The target is a bacterial protein containing a von Willebrand factor A (VWFA) domain, and the sequence used here may be just one domain of it. The binding site is a mostly helical surface, where lysines and arginines sit among tyrosines and small side chains, with an acidic patch to one side.

Target sequence: MKTETGTTEIVYILDRSGSMSGLEKDTIGGFNAMVKKEKKTKKKAYVSTILFSDQAEVLHERIPLNKVPVLTEKEYYVCGCTALLDAVGGAVNHIAKIHSRMDPDEVPAKTIFVITTDGMENASKEYSYEDVHRVISKYQEKYKWEFLFIGANIDAAEEAERVGISRERAVNYVQDSIGCANVYEGITNAVCEAMQAPGPEAMRENLTRRKWDKKLRNDFAKRGRN

Starting design, a 92-residue minibinder: SVEKEIKEIQELTEEVLELLDGVDPVADIDMNLFNLNYRKAVKKDGLGLNEEKLKKIKELLKEAKEKAEKGEDVSKTIKKIDKVIEEIEKEQ

This is the structural model for those sequences.
């Protein structure tokens, strides 16, 4: 089967719950710096950005990377609880629907979801852990979709495993300005590397080497409780 | 014909997806995965897709449609469809 090897489907699923209070500027700055660097790769990509608290809000729906606008305080503000499972399950469903209806030759060959959270799931109404685990596992196996899980105030590896994401794709961070900056630097490295990979197999190999999150892991080892 | 069966399967798949949308989000995702697998296989010019296998997929889709119309759980039927696709892929 011939696939579109140059195109990357990028899905950001970003926590905006009340516990993110105080990190709005860092999140906005980190996201904007990340997108700016991703644009410099000159690789074809589509960006979806989902912000979640009690519910998921689609901020960007498969916008060509070169057209992703600057994020501001108008778009990113904090409130509410943590509907993590609905955000992840809904985002997977959203992309799955689009891909299933596309011309097969145009379906992006590389798909990467980046999930940030700073608390335990506590508000989802549509998806269980088992539901999300099953669908993530199926897309990981069949189409080599990749999922990165970045968490604060929880055991990120345990939470990731509950939803079907390998512990080796999960990383904890200290929830402060330094940690937030490290998160977006790590995400930038991971996504840029994915965009430059010639196919989904190479993308998977790159992520498995864990160069993208080394600074995050080192910082958490020094300053975190784990 | 193979071509007839392919067209009917696509139509049934869309009907099932419409019935599941907003009702059973996990089954909806599973059917979208099937649809992607199926459409890629058809585009690749029927790797192992023969009329017998296609008729089996079609009958299972009719079963899924009936269950969805009644509000019944379609998960087991979707698993059967997945097995047919797996058999086709293994014969490649």
């Amino acid at each position: 089967m011939k696939t579109e090897t140059g195109t990357t489907e990028i899905v950001y699923i970003l926590d905006r719950s009340g516990s993110m209070s105080g990190l709005e500027k860092d999140t906005i700055g980190g996201f904007n710096a990340m997108v700016k660097k991703e644009k410099k790769t000159k690789k074809k990509a589509y960006v979806s950005t989902i912000l979640f608290s009690d519910q998921a809000e689609v901020l960007h729906e498969r916008i060509p990377l070169n057209k992703v606008p600057v994020l501001t305080e108008k778009e990113y503000y904090v409130c509410g609880c943590t509907a993590l499972l609905d955000a992840v399950g809904g985002a997977v469903n959203h992309i799955a629907k689009i891909h299933s209806r596309m011309d097969p030759d145009e379906v992006p060959a590389k798909t990467i979801f980046v999930i940030t959270t700073d608390g335990m799931e506590n508000a989802s109404k549509e998806y269980s852990y088992e539901d999300v685990h099953r669908v993530i596992s199926k897309y990981q196996e069949k189409y080599k979709w990749e999922f990165l899980f970045i968490g604060a105030n929880i055991d990120a590896a345990e939470e990731a495993e509950r939803v079907g994401i390998s512990r080796e794709r999960a990383v904890n961070y200290v929830q402060d300005s330094i940690g937030c900056a490290n998160v977006y630097e790590g995400i930038t490295n991971a996504v840029c590397e994915a965009m430059q990979a010639p196919g989904p197999e190479a993308m998977r190999e790159n992520l498995t080497r864990r160069k993208w999150d080394k600074k995050l892991r080192n910082d958490f080892a020094k300053r975190g409780r784990n | 014909s193979v071509e007839k069966e392919i067209k009917e399967i696509q139509e049934l798949t869309e009907e099932v997806l419409e019935l599941l949308d907003g009702v059973d989000p996990v089954a909806d995702i599973d059917m979208n995965l099937f649809n992607l697998n199926y459409r890629k296989a058809v585009k690749k010019d029927g790797l192992g897709l023969n009329e017998e296998k296609l008729k089996k997929i079609k009958e299972l889709l009719k079963e899924a449609k009936e269950k969805a119309e009644k509000g019944e759980d379609v998960s087991k039927t979707i698993k059967k469809i997945d097995k047919v696709i797996e058999e086709i892929e293994k014969e490649q």

The binder meets the site mainly through its second helix, with help from D21 in the preceding loop and E89 in its fourth helix. Every structure and every change in binding described here comes from computation, with nothing measured. All mutations are in the binder, and each variant is built on and compared with the template, meaning the best design so far.

## D30E

Variant D30E is predicted to be a badly compromised binder. In the template, D30 on helix 2 forms salt bridges with the target's R134 and K138. Glutamate keeps the charge and adds one methylene, yet the variant gets no reliable placement on the target. The extra reach may suit this particular template poorly, but there are no new contacts to confirm that.

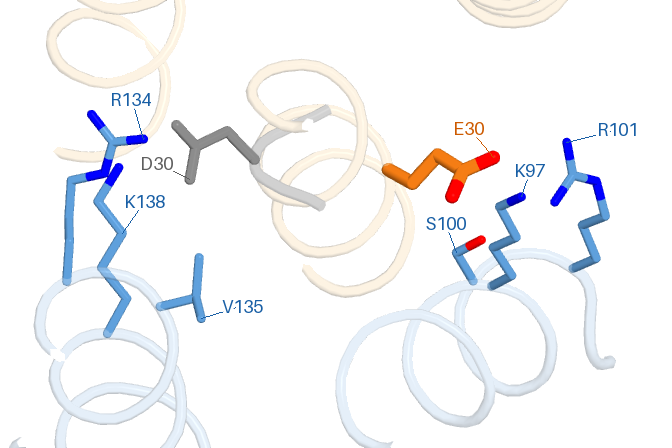
D30E overlaid on the template's pose near target R134 and K138, with the old side chain in gray, the new one in orange and target residues in blue. Dashes in these pictures mark polar contacts in a single prediction; the discussion ignores those that don't recur across predictions.

## K79E

With K79E, predicted affinity falls sharply. K79 sits on helix 4 and has no consistent contact with the target, but reversing its charge leaves the binding mode uncertain. The contacts do not explain this loss.

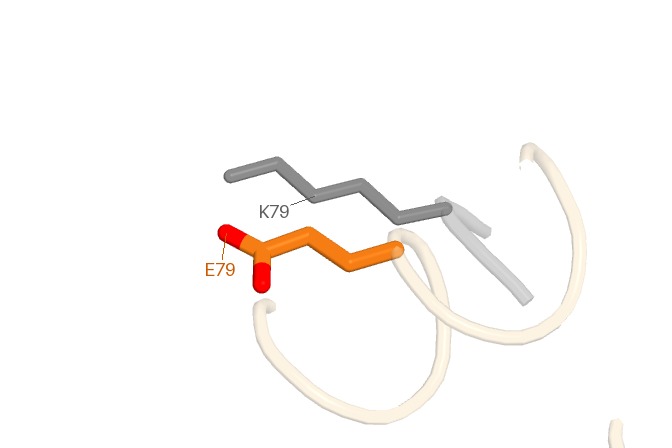
K79E overlaid on the template's pose, with no target residue near enough to draw.

## D28E/N32L

D28E/N32L greatly weakens predicted affinity, and no dependable complex emerges. In the template, D28 pairs with target K97, while N32 rests against target A96, K97 and S100 and hydrogen bonds to that serine. Leucine is close to asparagine in size, but its side chain cannot make this bond. Either mutation could be responsible.

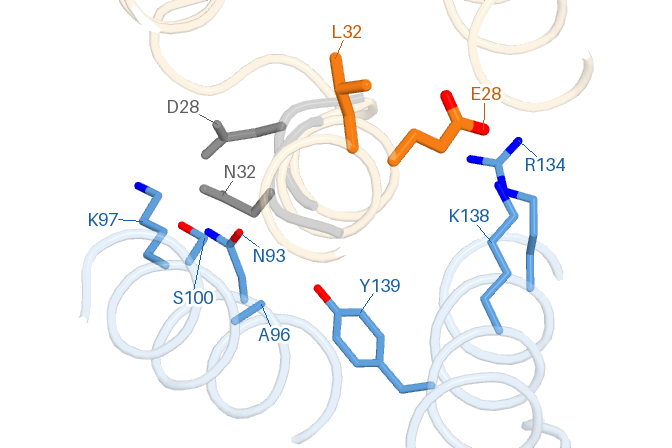
N32L and D28E overlaid on the template's pose, near target A96, K97 and S100.

## D28S/N32E

Variant D28S/N32E behaves as an improved binder in the model. S28 gives up the salt bridge to target K97 and only grazes that residue and N93. E32 keeps the contacts with A96 and K97 and the hydrogen bond to S100, and it adds a salt bridge to target R101.

Elsewhere, binder L33 gains contact with target K142, and binder D30 loses its bridge to R134. The new charge pair with R101 is a plausible source of the gain, although the mutations are not tested separately. This variant becomes the template.

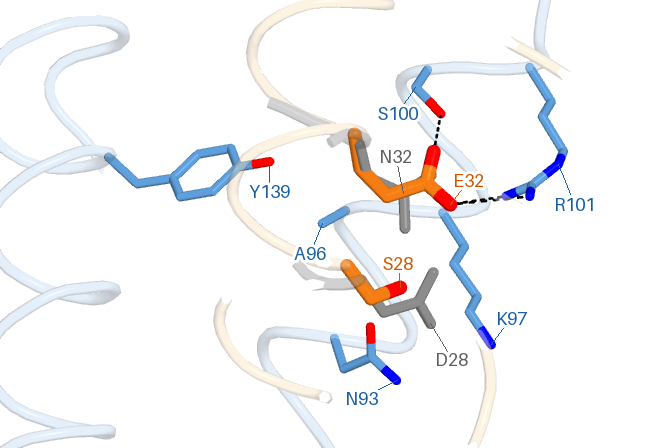
N32E and D28S beside target N93, A96, K97, S100 and R101.

## E32L

With E32L, modelled affinity drops steeply and the binder has no trustworthy position on the target. Leucine can neither accept the hydrogen bond from target S100 nor pair with R101. This single mutation shows that leucine is a poor choice here, probably because it offers too little in exchange for those polar contacts.

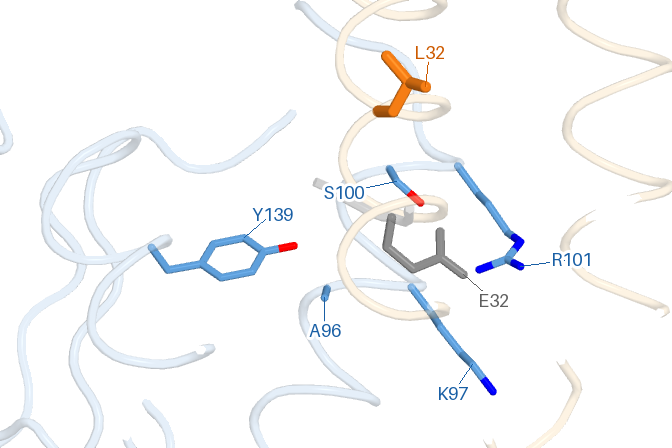
E32L overlaid on the template's pose, near target A96, K97, S100 and R101.

## E32I/L33V/N37G

E32I/L33V/N37G is expected to weaken binding severely, and the complex is left unresolved. Isoleucine removes the polar group at 32. Valine shortens L33, which lies against target K138, Y139, K142 and Y143, and glycine removes the N37 side chain that hydrogen bonds to Y143. All three new residues also favor helices less than the old ones, so the damage could have several sources.

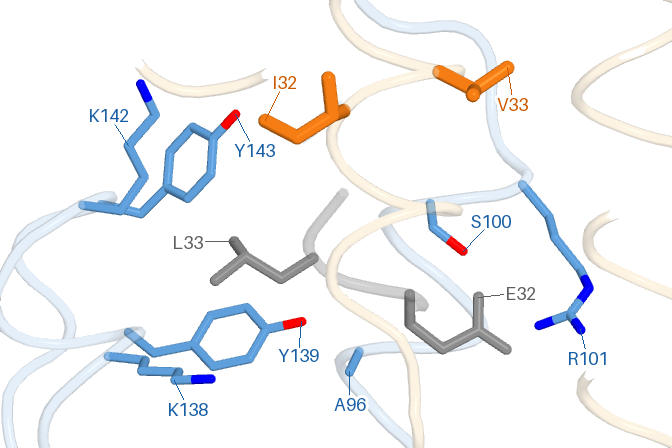
E32I and L33V overlaid on the template's pose, near target S100, R101, K138, Y139 and Y143.

## E32Y/L33F/K40G

Variant E32Y/L33F/K40G is modelled as a much poorer binder, with no convincing fit to the site. Tyrosine removes the charge that pairs with target R101, phenylalanine puts a rigid ring where L33 meets target Y139 and Y143, and glycine deletes the K40 side chain that lies along Y143. Crowding at 33 or lost contact at 40 could matter, but no one mutation can be singled out.

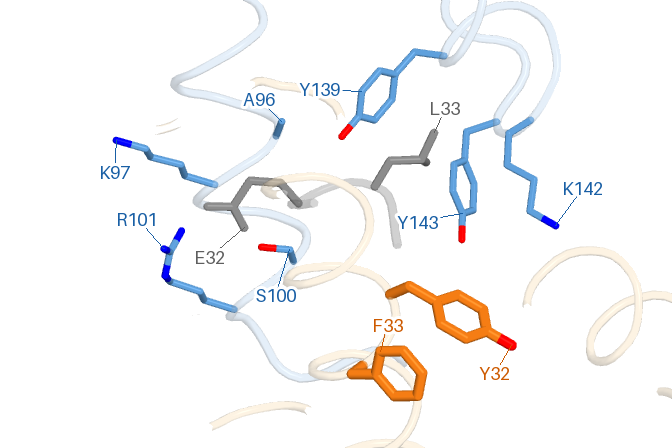
E32Y and L33F overlaid on the template's pose, near target S100, R101, Y139 and Y143.

## D21E

With D21E, predicted affinity rises. The contacts offer little explanation: loop residue D21 forms a salt bridge with target K97, whereas E21 only brushes it. Meanwhile binder D30 recovers its bridge to target R134, and L33 loses contact with K142. The longer side chain may let the interface settle a little differently. D21E joins D28S/N32E in the template.

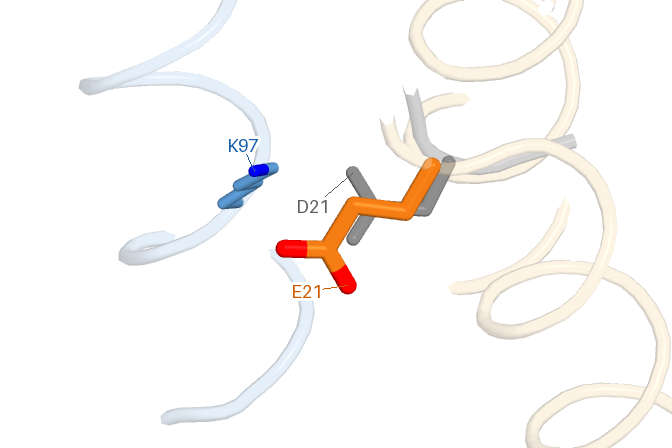
D21E next to target K97.

## I29L/K43D

I29L/K43D sharply reduces expected affinity and leaves the binder's placement in doubt. In the template, I29 nestles against target N93 and V135, and leucine changes the branching of that side chain. K43 forms salt bridges with target D103 and D105 and touches P104. An aspartate there would face like charges, which makes it the likelier culprit, though neither mutation is tested alone.

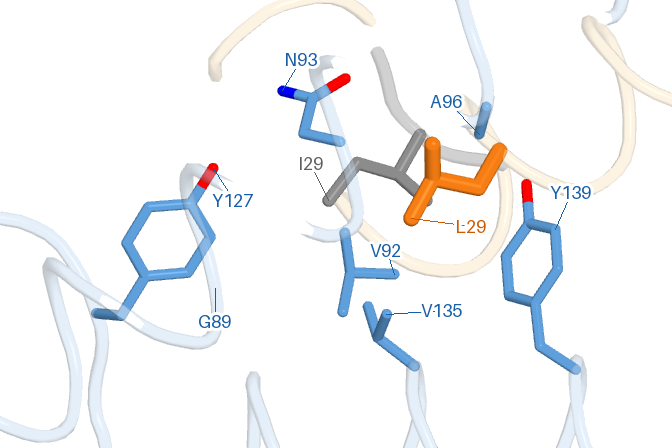
I29L among target V92, N93, Y127 and V135.

## N37Y

Variant N37Y is computed to be a far weaker binder. N37 hydrogen bonds to target Y143, whereas Y37 leans on K142 and bonds to Y143 only through its own backbone. New contacts also appear between binder E32 and target S100, L33 and K142, and binder D82 and target K138.

A busier interface is thus not necessarily a better one. The compact amide probably fits beside Y143 in a way the large ring cannot.

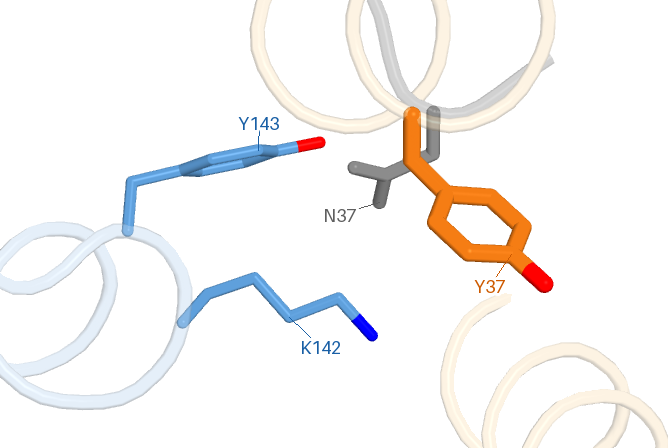
N37Y beside target K142 and Y143.

## E32L/N37A

With E32L/N37A, predicted affinity falls a long way, and the binder shifts on the target. L32 touches target A96, K97 and S100 but has neither the hydrogen bond to S100 nor the bridge to R101. A37 bonds to target Y143 through its backbone alone. Binder N35 also loses its snug fit against S100, and K40 its contact with Y143. Since E32L was damaging by itself, the cost of N37A is unclear.

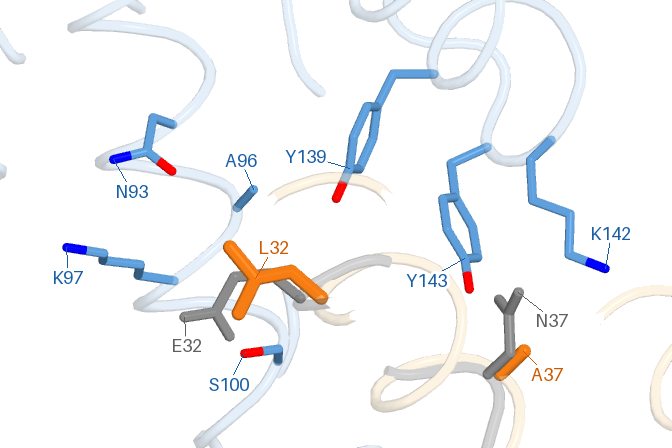
E32L and N37A with target A96, K97, S100, K142 and Y143.

## S28E/E32L

S28E/E32L greatly lowers computed affinity, with no credible bound arrangement. S28 makes only glancing contact with target N93, and glutamate returns a negative charge to a position that once paired with K97. That does not make up for leucine at 32, which again removes the group that bonds to S100 and R101.

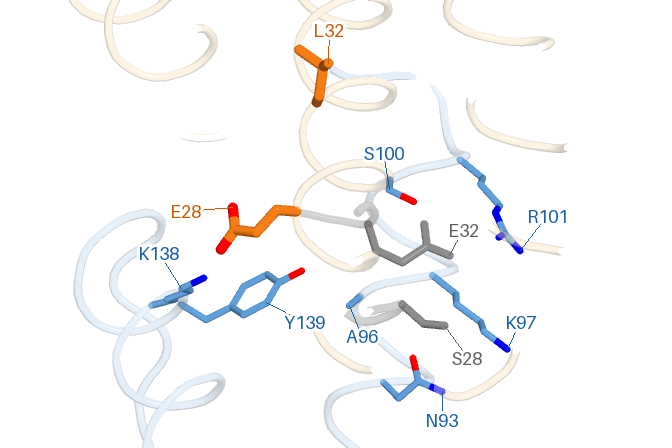
E32L and S28E overlaid on the template's pose, near target N93, K97, S100 and R101.

## E21Q/N37S

Variant E21Q/N37S is predicted to be a weaker binder. Q21 skims target K97 just as E21 does, but without the charge. S37 hydrogen bonds to target Y143 through both side chain and backbone, and binder L33 regains contact with K142.

Keeping a bond to Y143 is therefore not enough in this variant. The loss could reflect weaker attraction to K97 or a poorer fit of the shorter serine.

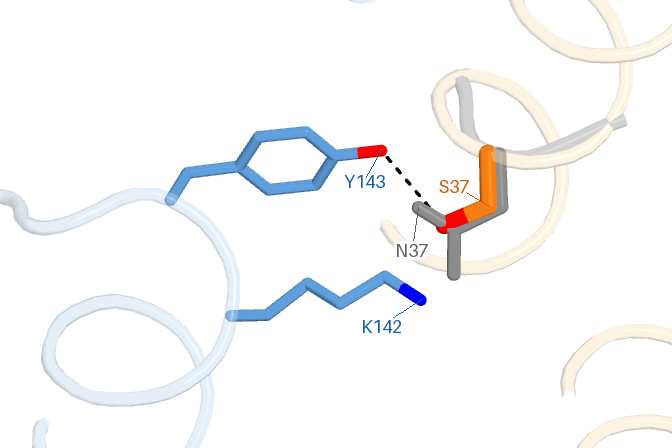
N37S beside target K142 and Y143.

## D30E/K76E/E86D

With D30E/K76E/E86D, modelled affinity goes up. E30 keeps the salt bridges to target R134 and K138, and its longer side chain also lies against K138. On helix 4, position 76 has no lasting target contact before or after, while D86 comes just within reach of target K142. Binder I29 gains contact with target V92, and N37 with K142.

D30E alone fared very badly in the starting design, so its effect appears to depend on the surrounding sequence. No single mutation can take the credit here, and all three enter the template.

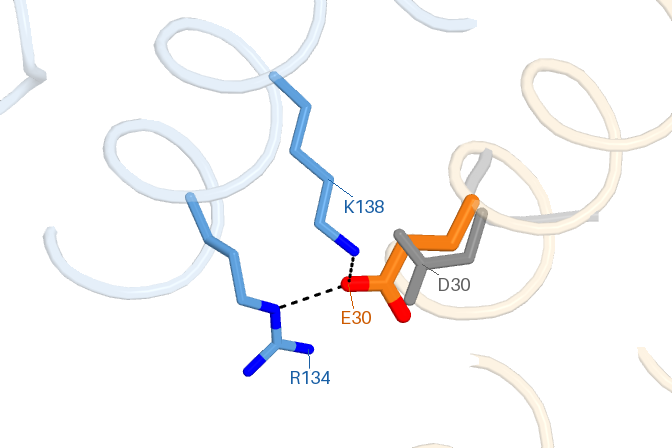
D30E with target R134 and K138.

## E32L

On the updated template, E32L again weakens predicted affinity drastically, and the model cannot place the binder with any certainty. E32 still hydrogen bonds to target S100 and pairs with R101 in this template. The improvements elsewhere apparently do not let leucine stand in for it.

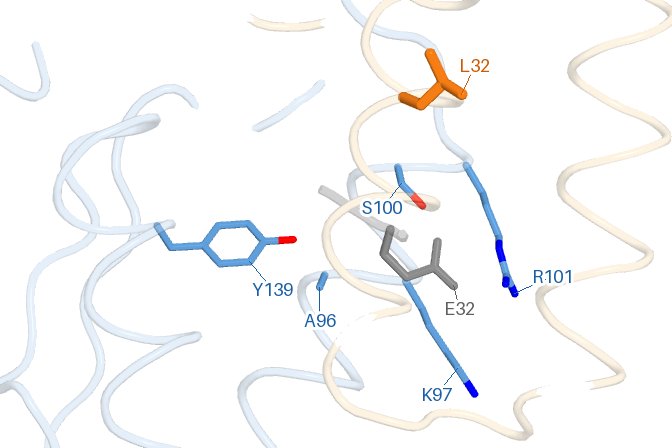
E32L overlaid on the template's pose, near target A96, K97, S100 and R101.

## E21L/E32Y/K43R

Variant E21L/E32Y/K43R is predicted to bind about as well as the template. E21 bridges to target K97 in the current template, whereas L21 makes no sustained contact. Y32 covers target A96, K97 and S100 without the glutamate's polar bonds. R43 keeps the bridges to target D103 and D105, though it fits less closely against P104 and D105.

Binder E14 now pairs with target R101, the backbone of P25 hydrogen bonds to N93, and K40 bonds to the backbone of P104. E30 and N35 lose some close contact with K138 and S100, respectively. The gains may offset the losses, so glutamate is not the only workable residue at 32. The template stays as it is.

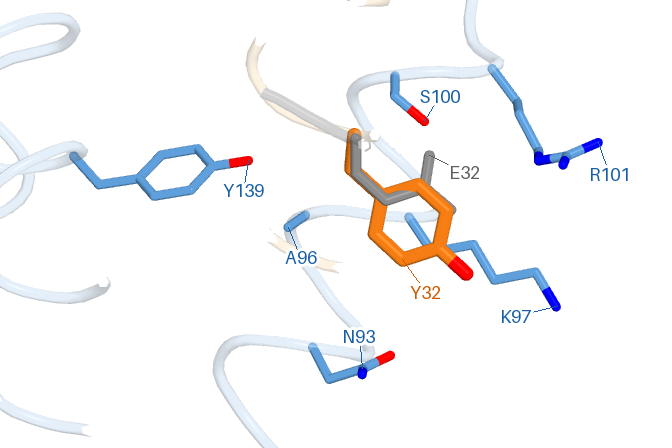
E32Y beside target A96, K97, S100 and R101.

## L36I/R39G/E89K

With L36I/R39G/E89K, expected affinity plunges and no reliable complex forms in the model. Isoleucine reshapes L36, which fits against target H99, S100 and Y143. Glycine removes R39's hydrogen bonds to the backbone of target S100 and M102, along with its contact with P104. E89K turns the partner of target K142 into a like charge. Any of these could contribute.

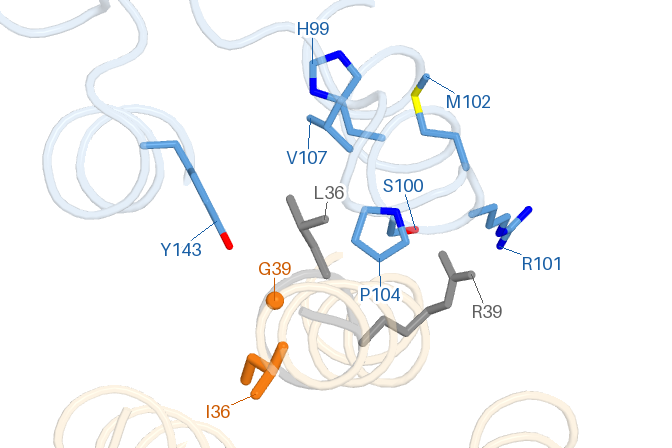
R39G and L36I overlaid on the template's pose, near target H99, S100, M102, P104 and Y143.

## What the target wants

The best design carries D21E/D28S/D30E/N32E/K76E/E86D. It is predicted to bind far better than the starting design, with a confidently modelled interface.

Final sequence: SVEKEIKEIQELTEEVLELLEGVDPVASIEMELFNLNYRKAVKKDGLGLNEEKLKKIKELLKEAKEKAEKGEDVSETIKKIDKVIDEIEKEQ

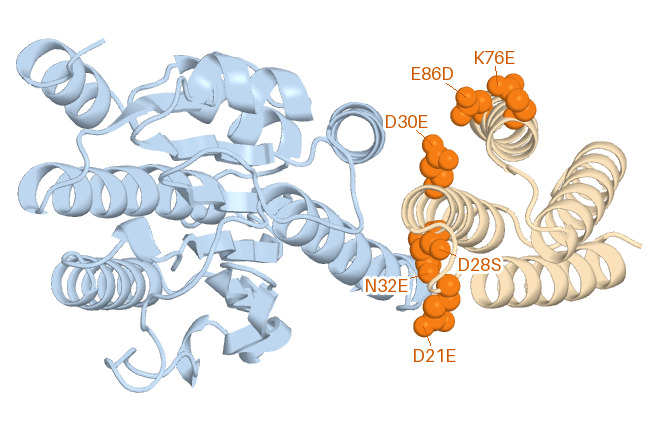
The final complex, with the target in pale blue, the binder in pale orange and side chains that differ from the start as orange spheres.

The predictions favor a binder whose charges complement the site. Acidic residues at binder positions 21, 30, 32 and 89 meet target K97, R134/K138, R101 and K142, respectively. Glutamate is preferred to aspartate at 21, while at 30 it succeeds only in a later template alongside other mutations. Binder position 43 suits lysine or arginine, facing target D103 and D105.

The nonpolar contacts come chiefly from binder P25, I29, L33 and L36, set against target Y127, V135, Y139 and Y143. Binder N35 and R39 hydrogen bond to the target backbone around S100, and N37 to Y143. Asparagine is the favored residue at 37. At 32, glutamate is the best-supported choice, with tyrosine tolerated in one combination.

The clearest things to avoid are leucine at 32 and tyrosine at 37, each predicted to be very costly alone. Charge reversals at 43 and 89, glycines in helix 2 and reshaped side chains at 29, 33 and 36 also look risky, though they appear only in combinations. Finally, K79E cautions that even a residue with no steady target contact can matter to predicted binding.